# An antibody Fv against a Trichococcus Ig-like domain-containing protein

A helix-borne tryptophan marks the binding site on the target, an Ig-like domain-containing protein from Trichococcus, of which the sequence shown may be a single domain. Other aromatic helix residues, a short strand and a loop complete the site.

Target: MMLFGIIRVYENQLYLYRLTENHYKAQTLLAYTDYWLKEHNKESTPENRIVPASLSFDEGSVHCVADASGKVTATVTLQNAYSETLVVEILSPQ

Starting Fv: VH: QVQLVESGGGVVQPGRSLRLSCAASGFTFSDYGMHWVRQTTGKGLEWVAIIASDGIMKQYADSVKGRLTISRDNSKNTLYLQMNSLRVEDTALYYCARDLGKGIPFYYVIDIWGQGTMVTVSS VL: DIQMTQSPSTLSASVGDRVTITCRASQSISSLLAWYQQKPGKAPNLLIYKASNLHSGVPSRFSGSGSGTEFTLTISSLQPDDFATYYCQQYRSDVTFGQGTRVEIK

Predicted starting complex, target first:
């Protein structure tokens, strides 16, 4: 009884660790992408923005899609198929 | 003074591999993104890939994804192109090229070109 | 994919002529266009970026204009050194070159 309980706690901790690791890896790639998008386009109007369609990293890839409102949806896919999405709002000059 | 010198081209059979190198001099290599661009007789220029100044972010043309890999070694001022599963349509003069953007990952515009190295893929 | 189409494919001109080359994009690229010059046996040189910005050291007889889908490169008075092939390049989300325009002696 006690041994099986310890094993379940250990299994849950490994699962949470792997989720956290995937999340941190994904957030790192999205942070590179977010920085690039904002820095490159901070003085651009929405129609003049440069939005890389696909970026490659050792850990995975990021695909970007822009809409007319100036929002960019960046989707990261890690090598193990784990995926996250970030909406990047590039503020227009007033 | 600014110079890019490509090497590693040659004649190979389809399905084989080649590794191209580009030696950079006369500028701070780690400040600039870098490109590979290829040119065929009569077909003009085709972009292959770009790598950010720190070597982390990359982008490939759709025609080469999964087969060609761009990389760099900033300690050696060298750009690389690993070419696997080569096809006849990969036959071209391959240029090493410097991105215009200084101090940013890359800008997509090229200001300095090498002289090129020839890759011929034929049976 | 954004395709870039140049016209004309070949242009014959004399020294002193005003030369205009057109580049069309398959979809809007706003002003994200560069022009390159390539002489036979040599690597290309950057002339213009962002549709109209002259690169450092490029003679003022070169100018660029346009936005959206249609762009022009103009040489106000053609010089002997200007007989070359010219390429446009879009950079909105990746890189695509036009097929080139060869300017040759009439």
């Amino acid at each position: 009884m006690m041994l099986f309980g310890i094993i379940r706690v250990y299994e849950n901790q490994l699962y949470l660790y792997r989720l956290t690791e995937n999340h941190y890896k994904a957030q790192t790639l999205l942070a590179y992408t977010d920085y690039w998008l904002k820095e490159h386009n901070k003085e651009s109007t929405p129609e003049n923005r440069i939005v890389p369609a696909s970026l490659s990293f050792d850990e995975g890839s990021v695909h970007c899609v822009a809409d007319a409102s100036g929002k960019v949806t960046a989707t990261v896919t890690l090598q193990n198929a784990y995926s996250e999405t970030l909406v990047v709002e590039i503020l227009s000059p007033q | 003074q600014v110079q890019l010198v490509e090497s590693g081209g040659g004649v190979v059979q389809p399905g084989r591999s080649l590794r191209l190198s580009c030696a950079a001099s006369g500028f701070t290599f780690s400040d600039y993104g870098m490109h590979w661009v290829r040119q065929t007789t009569g077909k003009g220029l085709e972009w292959v890939a770009i790598i950010a100044s720190d070597g982390i972010m990359k982008q490939y043309a759709d025609s080469v994804k999964g087969r060609l890999t761009i990389s760099r070694d900033n300690s050696k001022n060298t750009l690389y192109l690993q070419m696997n599963s080569l096809r006849v349509e990969d036959t071209a003069l391959y240029y090493c090229a410097r991105d215009l953007g200084k101090g940013i990952p890359f800008y997509y515009v090229i200001d300095i070109w090498g002289q090129g190295t020839m890759v011929t893929v034929s049976s | 994919d954004i395709q870039m189409t140049q016209s004309p494919s070949t242009l014959s001109a004399s020294v002193g002529d005003r030369v205009t080359i057109t580049c069309r994009a398959s979809q809007s690229i706003s002003s994200l266009l560069a022009w390159y010059q390539q002489k036979p046996g040599k690597a290309p040189n950057l002339l213009i970026y962002k549709a109209s910005n002259l690169h450092s050291g490029v003679p003022s007889r070169f100018s660029g204009s346009g936005s959206g889908t249609e762009f022009t490169l103009t040489i106000s008075s053609l010089q002997p050194d200007d007989f070359a092939t010219y390429y446009c390049q879009q950079y909105r989300s990746d890189v695509t070159f036009g097929q080139g325009t060869r300017v040759e002696i009439k």

Every structure and outcome here reflects how a computational model sees the interface, and none is a laboratory measurement. Binder residues carry H: (heavy chain) or L: (light chain), and unprefixed residues belong to the target. Numbering is sequential along each chain and follows no antibody scheme.

In the starting model, CDR-H2 lies against Y32, W36 and the strand from L55 to F57. CDR-H3 covers W36, H40, I50 and P52, while the light chain meets the loop from E47 to A53. Each variant is made from and compared with the baseline, the best design up to that point.

## CDR-H2 and CDR-H3 at the strand and helix

With H:Q59K, predicted binding is much weaker. The original CDR-H2 glutamine rests against S54 and hydrogen-bonds to its backbone. The lysine instead lies against S56 and F57, and the Fv adopts a different pose. A longer, positively charged side chain may fit poorly where the target's loop joins the strand.

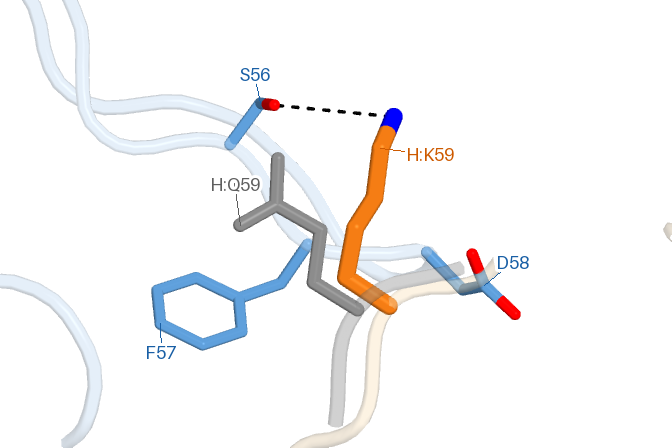
H:Q59K near S56, F57 and D58, with the old binder laid onto the new pose, the old side chain gray, the new one orange and target residues blue. Here and below, any dashes link polar atoms that lie close in one sampled model; the text follows the consensus of the predictions, so the two can differ.

The CDR-H3 substitution H:Y107L is predicted to destabilize the complex greatly. Tyrosine packs against H40, which leucine only grazes. Elsewhere, H:Y108 and L:Y91 lose their contacts with I50, and L:S30 loses its hydrogen bond to the E47 backbone. A flat ring probably suits the histidine better than a branched aliphatic group does, and may help position its neighbors.

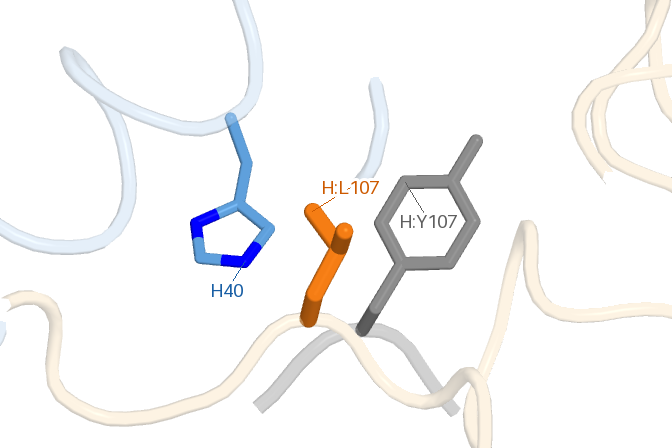
H:Y107L beside target residue H40.

H:M57Q, in CDR-H2, makes predicted binding far weaker. Methionine sits among Y32, W36, L55 and F57, bridging the helix and the strand. The glutamine variant cannot be placed reliably on the target, so its contacts are unknown. The two side chains are similar in length, which suggests that the cost comes from putting a polar amide in a hydrophobic cluster.

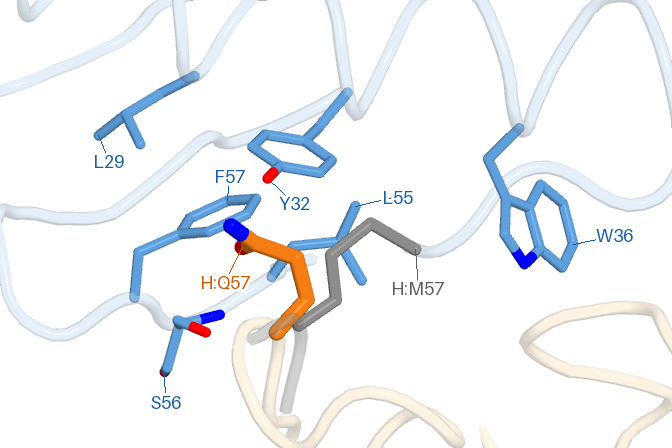
H:M57Q laid onto the earlier design's pose, among L29, Y32, W36, L55, S56 and F57.

Next door, H:I56Y leaves predicted binding about the same. Tyrosine preserves the isoleucine's packing against Y32 and F57, reaches L29 and E59, and hydrogen-bonds to E59. These additions bring no clear benefit, perhaps because polar groups at the rim are served equally well by water. The baseline keeps isoleucine.

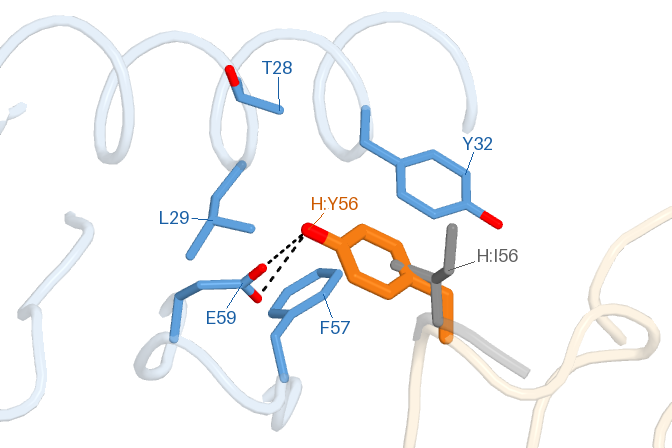
H:I56Y with target residues T28, L29, Y32, F57 and E59.

## CDR-L1 at the target loop

The predicted stability of the complex is essentially unchanged by L:S31T. Serine makes only marginal contact with N48, whereas threonine hydrogen-bonds to it, including through its own backbone. As with H:I56Y, added hydrogen bonding does not translate into a better design, and the substitution is not carried forward.

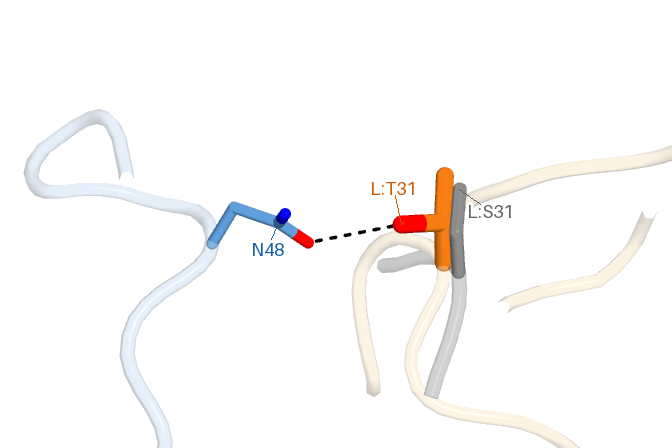
L:S31T beside target residue N48.

## CDR-H3 at W36 and H40

For H:Y107K, predicted binding is weaker. Lysine gives up the tyrosine's packing against H40 and finds no lasting partner. H:P105 also leaves W36, while H:Q59 shifts from S54 to L55 and L:R92 picks up N48. Neither lysine nor leucine reproduces the ring's contact with H40, although the contacts do not explain why lysine costs less.

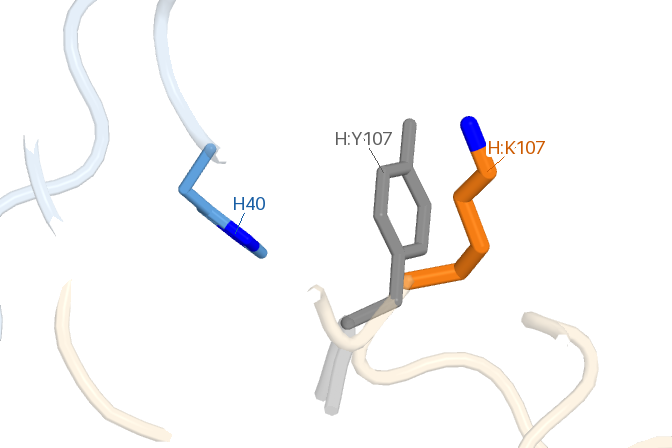
H:Y107K with target residue H40.

H:F106W is predicted to stabilize the complex. Phenylalanine packs against W36 alone. Tryptophan retains that contact, extends to L55 and forms a hydrogen bond from its backbone to H40. L:S93 also gains contact with P52, although H:Q59 loses its hydrogen bond to S54. The larger indole plausibly helps by spanning the hydrophobic surface between helix and strand. This variant becomes the baseline.

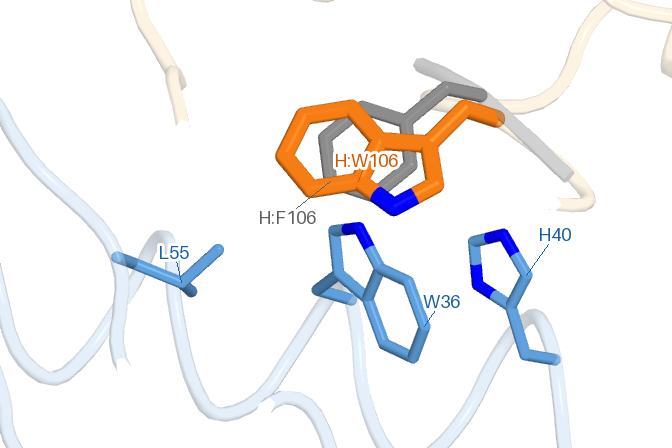
H:F106W with target residues W36, H40 and L55.

At the same position, H:W106Y gives much weaker predicted binding. Tyrosine keeps the W36 packing and the backbone hydrogen bond to H40 but does not reach L55. Contacts of H:P105 with Y35, L:Y91 with I50 and L:S93 with P52 also disappear. Gains elsewhere, including H:M57 against L55 and a hydrogen bond from H:D54 to Y32, do not compensate. An aromatic ring alone appears to be no substitute for the broad indole surface.

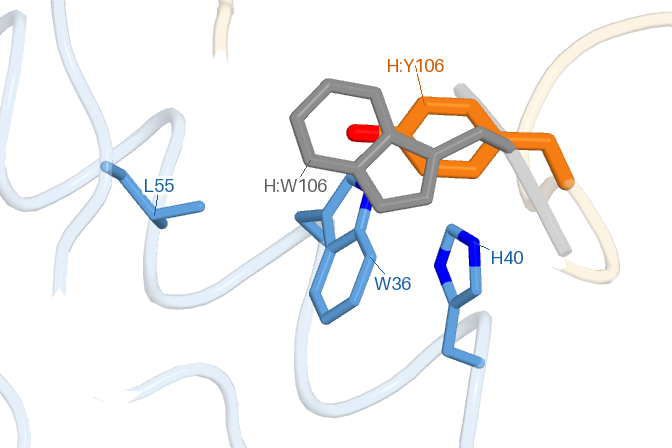
H:W106Y with target residues W36, H40 and L55.

## The strand edge and the loop around I50

H:K58P is predicted to destabilize the complex severely. In the baseline, this CDR-H2 lysine lies against S56, pairs with it backbone to backbone and forms a salt bridge with D58. Proline merely brushes D58 and E59 in an altered pose. It has no backbone NH, no charge and little conformational freedom, so it probably disrupts both the strand pairing and the ion pair.

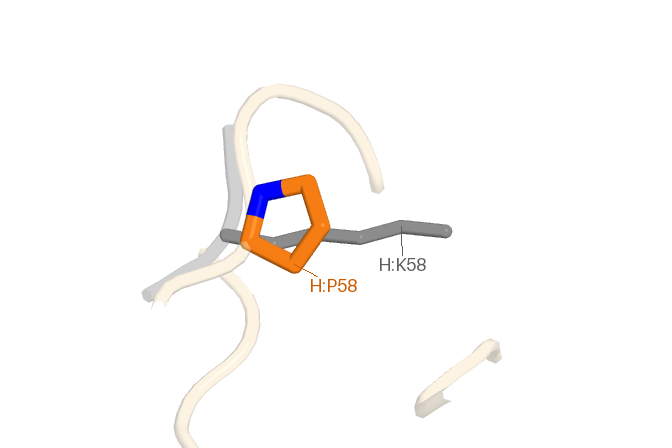
H:K58P, with the old binder laid onto the new pose and no target residue close enough to be drawn.

Predicted binding is weaker with the CDR-H3 substitution H:Y108T. The baseline tyrosine touches both W36 on the helix and I50 on the loop, whereas threonine makes only glancing contact with H40. H:I104 loses H40 and L:Y91 loses I50, though H:M57 gains L55. Threonine seems too short to connect the two surfaces.

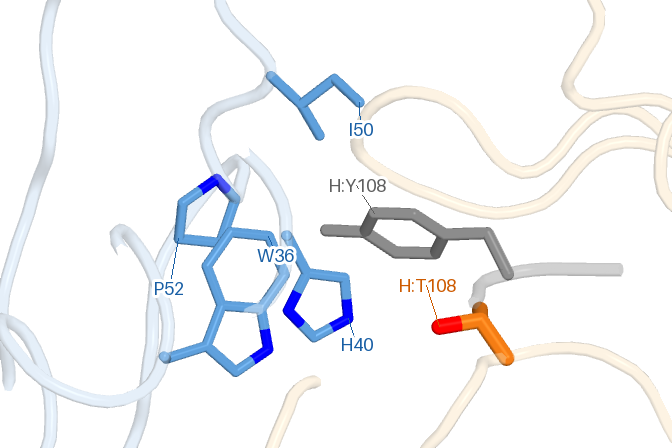
H:Y108T with target residues W36, H40, I50 and P52.

H:Y108L lowers the predicted stability of the complex by a wide margin. Leucine holds neither W36 nor I50 and has no other persistent contact. H:M57 again gains L55, but L:Y91 leaves I50, and L:S93 loses both its packing and its backbone pairing with A53. Hydrophobicity alone appears insufficient here, and the tyrosine may also help seat the light chain on the loop.

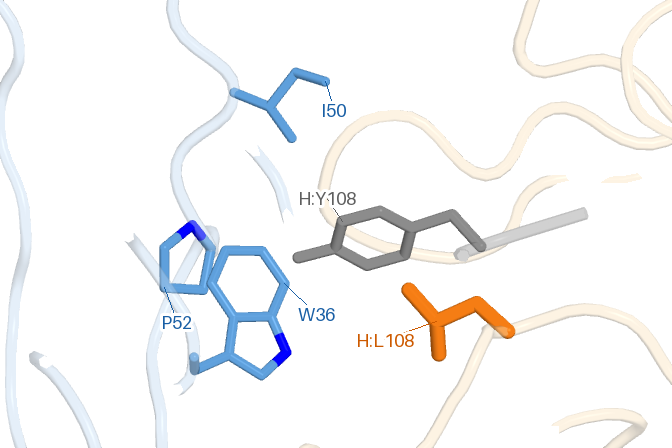
H:Y108L with target residues W36, I50 and P52.

In CDR-H2, H:Q59T yields far weaker predicted binding. Glutamine in this baseline only skims P52, A53 and S54, while threonine hydrogen-bonds to the S54 backbone, so the local contacts do not explain the result. Farther away, H:M57 gains L55 and L:R92 gains N48, but H:I104 leaves H40 and both H:Y108 and L:Y91 leave I50. Together with the lysine variant, this suggests that glutamine matters for how the whole Fv sits.

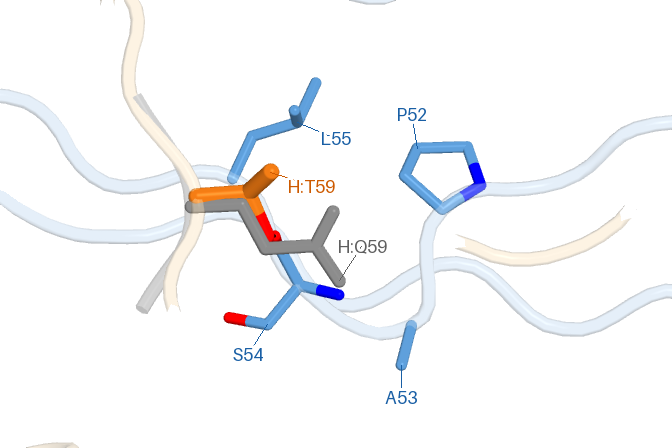
H:Q59T with target residues P52, A53, S54 and L55.

The CDR-L3 substitution L:R92Y is predicted to destabilize the complex strongly. Arginine has only light contact with E47, R49, I50 and V51, and the tyrosine variant yields no dependable binding geometry. Such sparse contacts leave the size of the loss unexplained. A flexible, positive side chain near E47 may suit this loop better than a rigid ring.

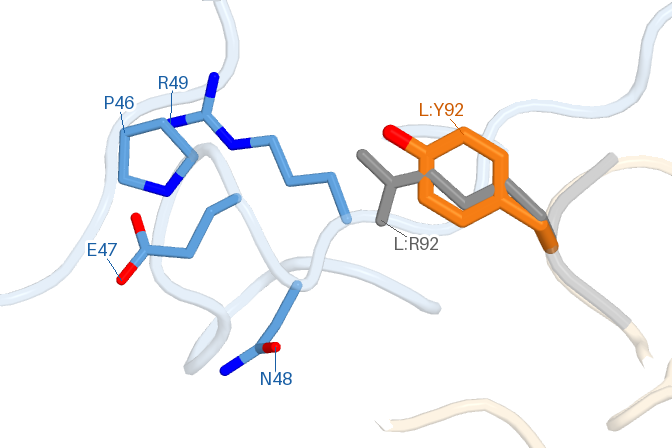
L:R92Y laid onto the earlier design's pose, beside P46, E47, N48 and R49.

With H:Y108I, predicted binding is much weaker. Whereas the baseline tyrosine bridges W36 and I50, the position of the isoleucine variant is too uncertain for contacts to be assigned. Threonine, leucine and isoleucine all fall short here, which points to a need for the reach and flat face of tyrosine. The baseline still carries H:F106W alone.

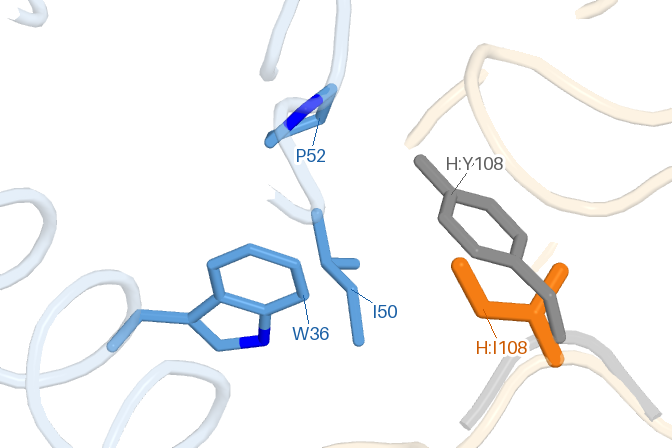
H:Y108I with target residues W36, I50 and P52.

## The CDR-H3 tip along the helix

H:W106I weakens predicted binding. Like tyrosine, isoleucine keeps the W36 contact and the backbone hydrogen bond to H40 but misses L55. H:I104 comes away from H40, and H:P105 from Y35 and W36, despite new CDR-H2 contacts with Y32, P52 and L55. The result again suggests that tryptophan's reach matters, although it is unclear from the contacts why isoleucine costs less than tyrosine.

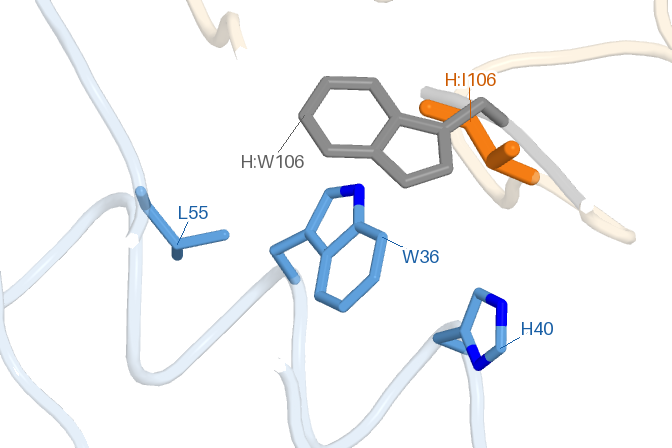
H:W106I with target residues W36, H40 and L55.

Predicted binding is stronger with H:G103N. Glycine has no sustained contact with the target, and asparagine only grazes Y35, so direct contact explains little. Elsewhere, H:P105 gains E39, H:M57 gains L55, and L:K50 forms a salt bridge with E43. Meanwhile, H:I104 releases H40, and H:Y108 and L:Y91 release I50. Replacing a flexible glycine may favor a CDR-H3 conformation that sits better along the helix. The substitution is retained.

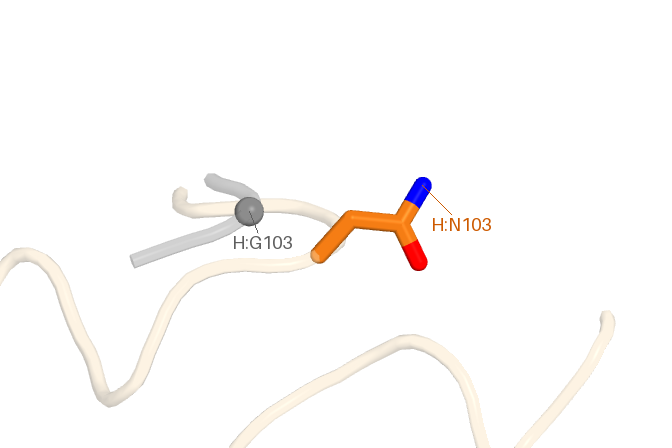
H:G103N, with no target residue close enough to be drawn.

## The whole interface

The best design combines H:F106W and H:G103N. Its predicted binding is far stronger than that of the starting Fv, and its interface is modelled with confidence.

Final Fv: VH: QVQLVESGGGVVQPGRSLRLSCAASGFTFSDYGMHWVRQTTGKGLEWVAIIASDGIMKQYADSVKGRLTISRDNSKNTLYLQMNSLRVEDTALYYCARDLGKNIPWYYVIDIWGQGTMVTVSS VL: DIQMTQSPSTLSASVGDRVTITCRASQSISSLLAWYQQKPGKAPNLLIYKASNLHSGVPSRFSGSGSGTEFTLTISSLQPDDFATYYCQQYRSDVTFGQGTRVEIK

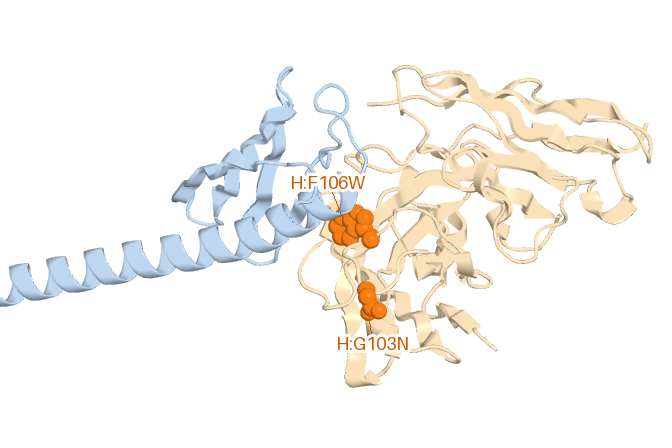
The final complex, with the target pale blue, the binder pale orange and the side chains introduced by H:G103N and H:F106W as orange spheres.

The predictions favor a binder that covers W36 and the adjacent strand with large hydrophobic side chains. H:M57 fills the cluster of Y32, W36, L55 and F57, H:W106 spans W36 and L55, and H:Y108 adds another ring against W36. Along the helix, they favor tyrosine at H:107 and asparagine over glycine at H:103, with H:P105 lying across Y35, W36 and E39. At H:56, either isoleucine or tyrosine serves against Y32 and F57.

Around this core, the favored design pairs backbones at H:K58 with S56 and at L:S93 with A53, and forms salt bridges from H:K58 to D58 and from L:K50 to E43. H:Q59 and L:R92 are preferred to the replacements tried, despite their modest contacts.

The predictions argue against a polar amide at H:57, proline at H:58, smaller side chains in place of H:W106, and nonaromatic replacements at H:107 or H:108. Extra hydrogen bonds at the rim, to E59 or N48, bring no clear gain in predicted binding.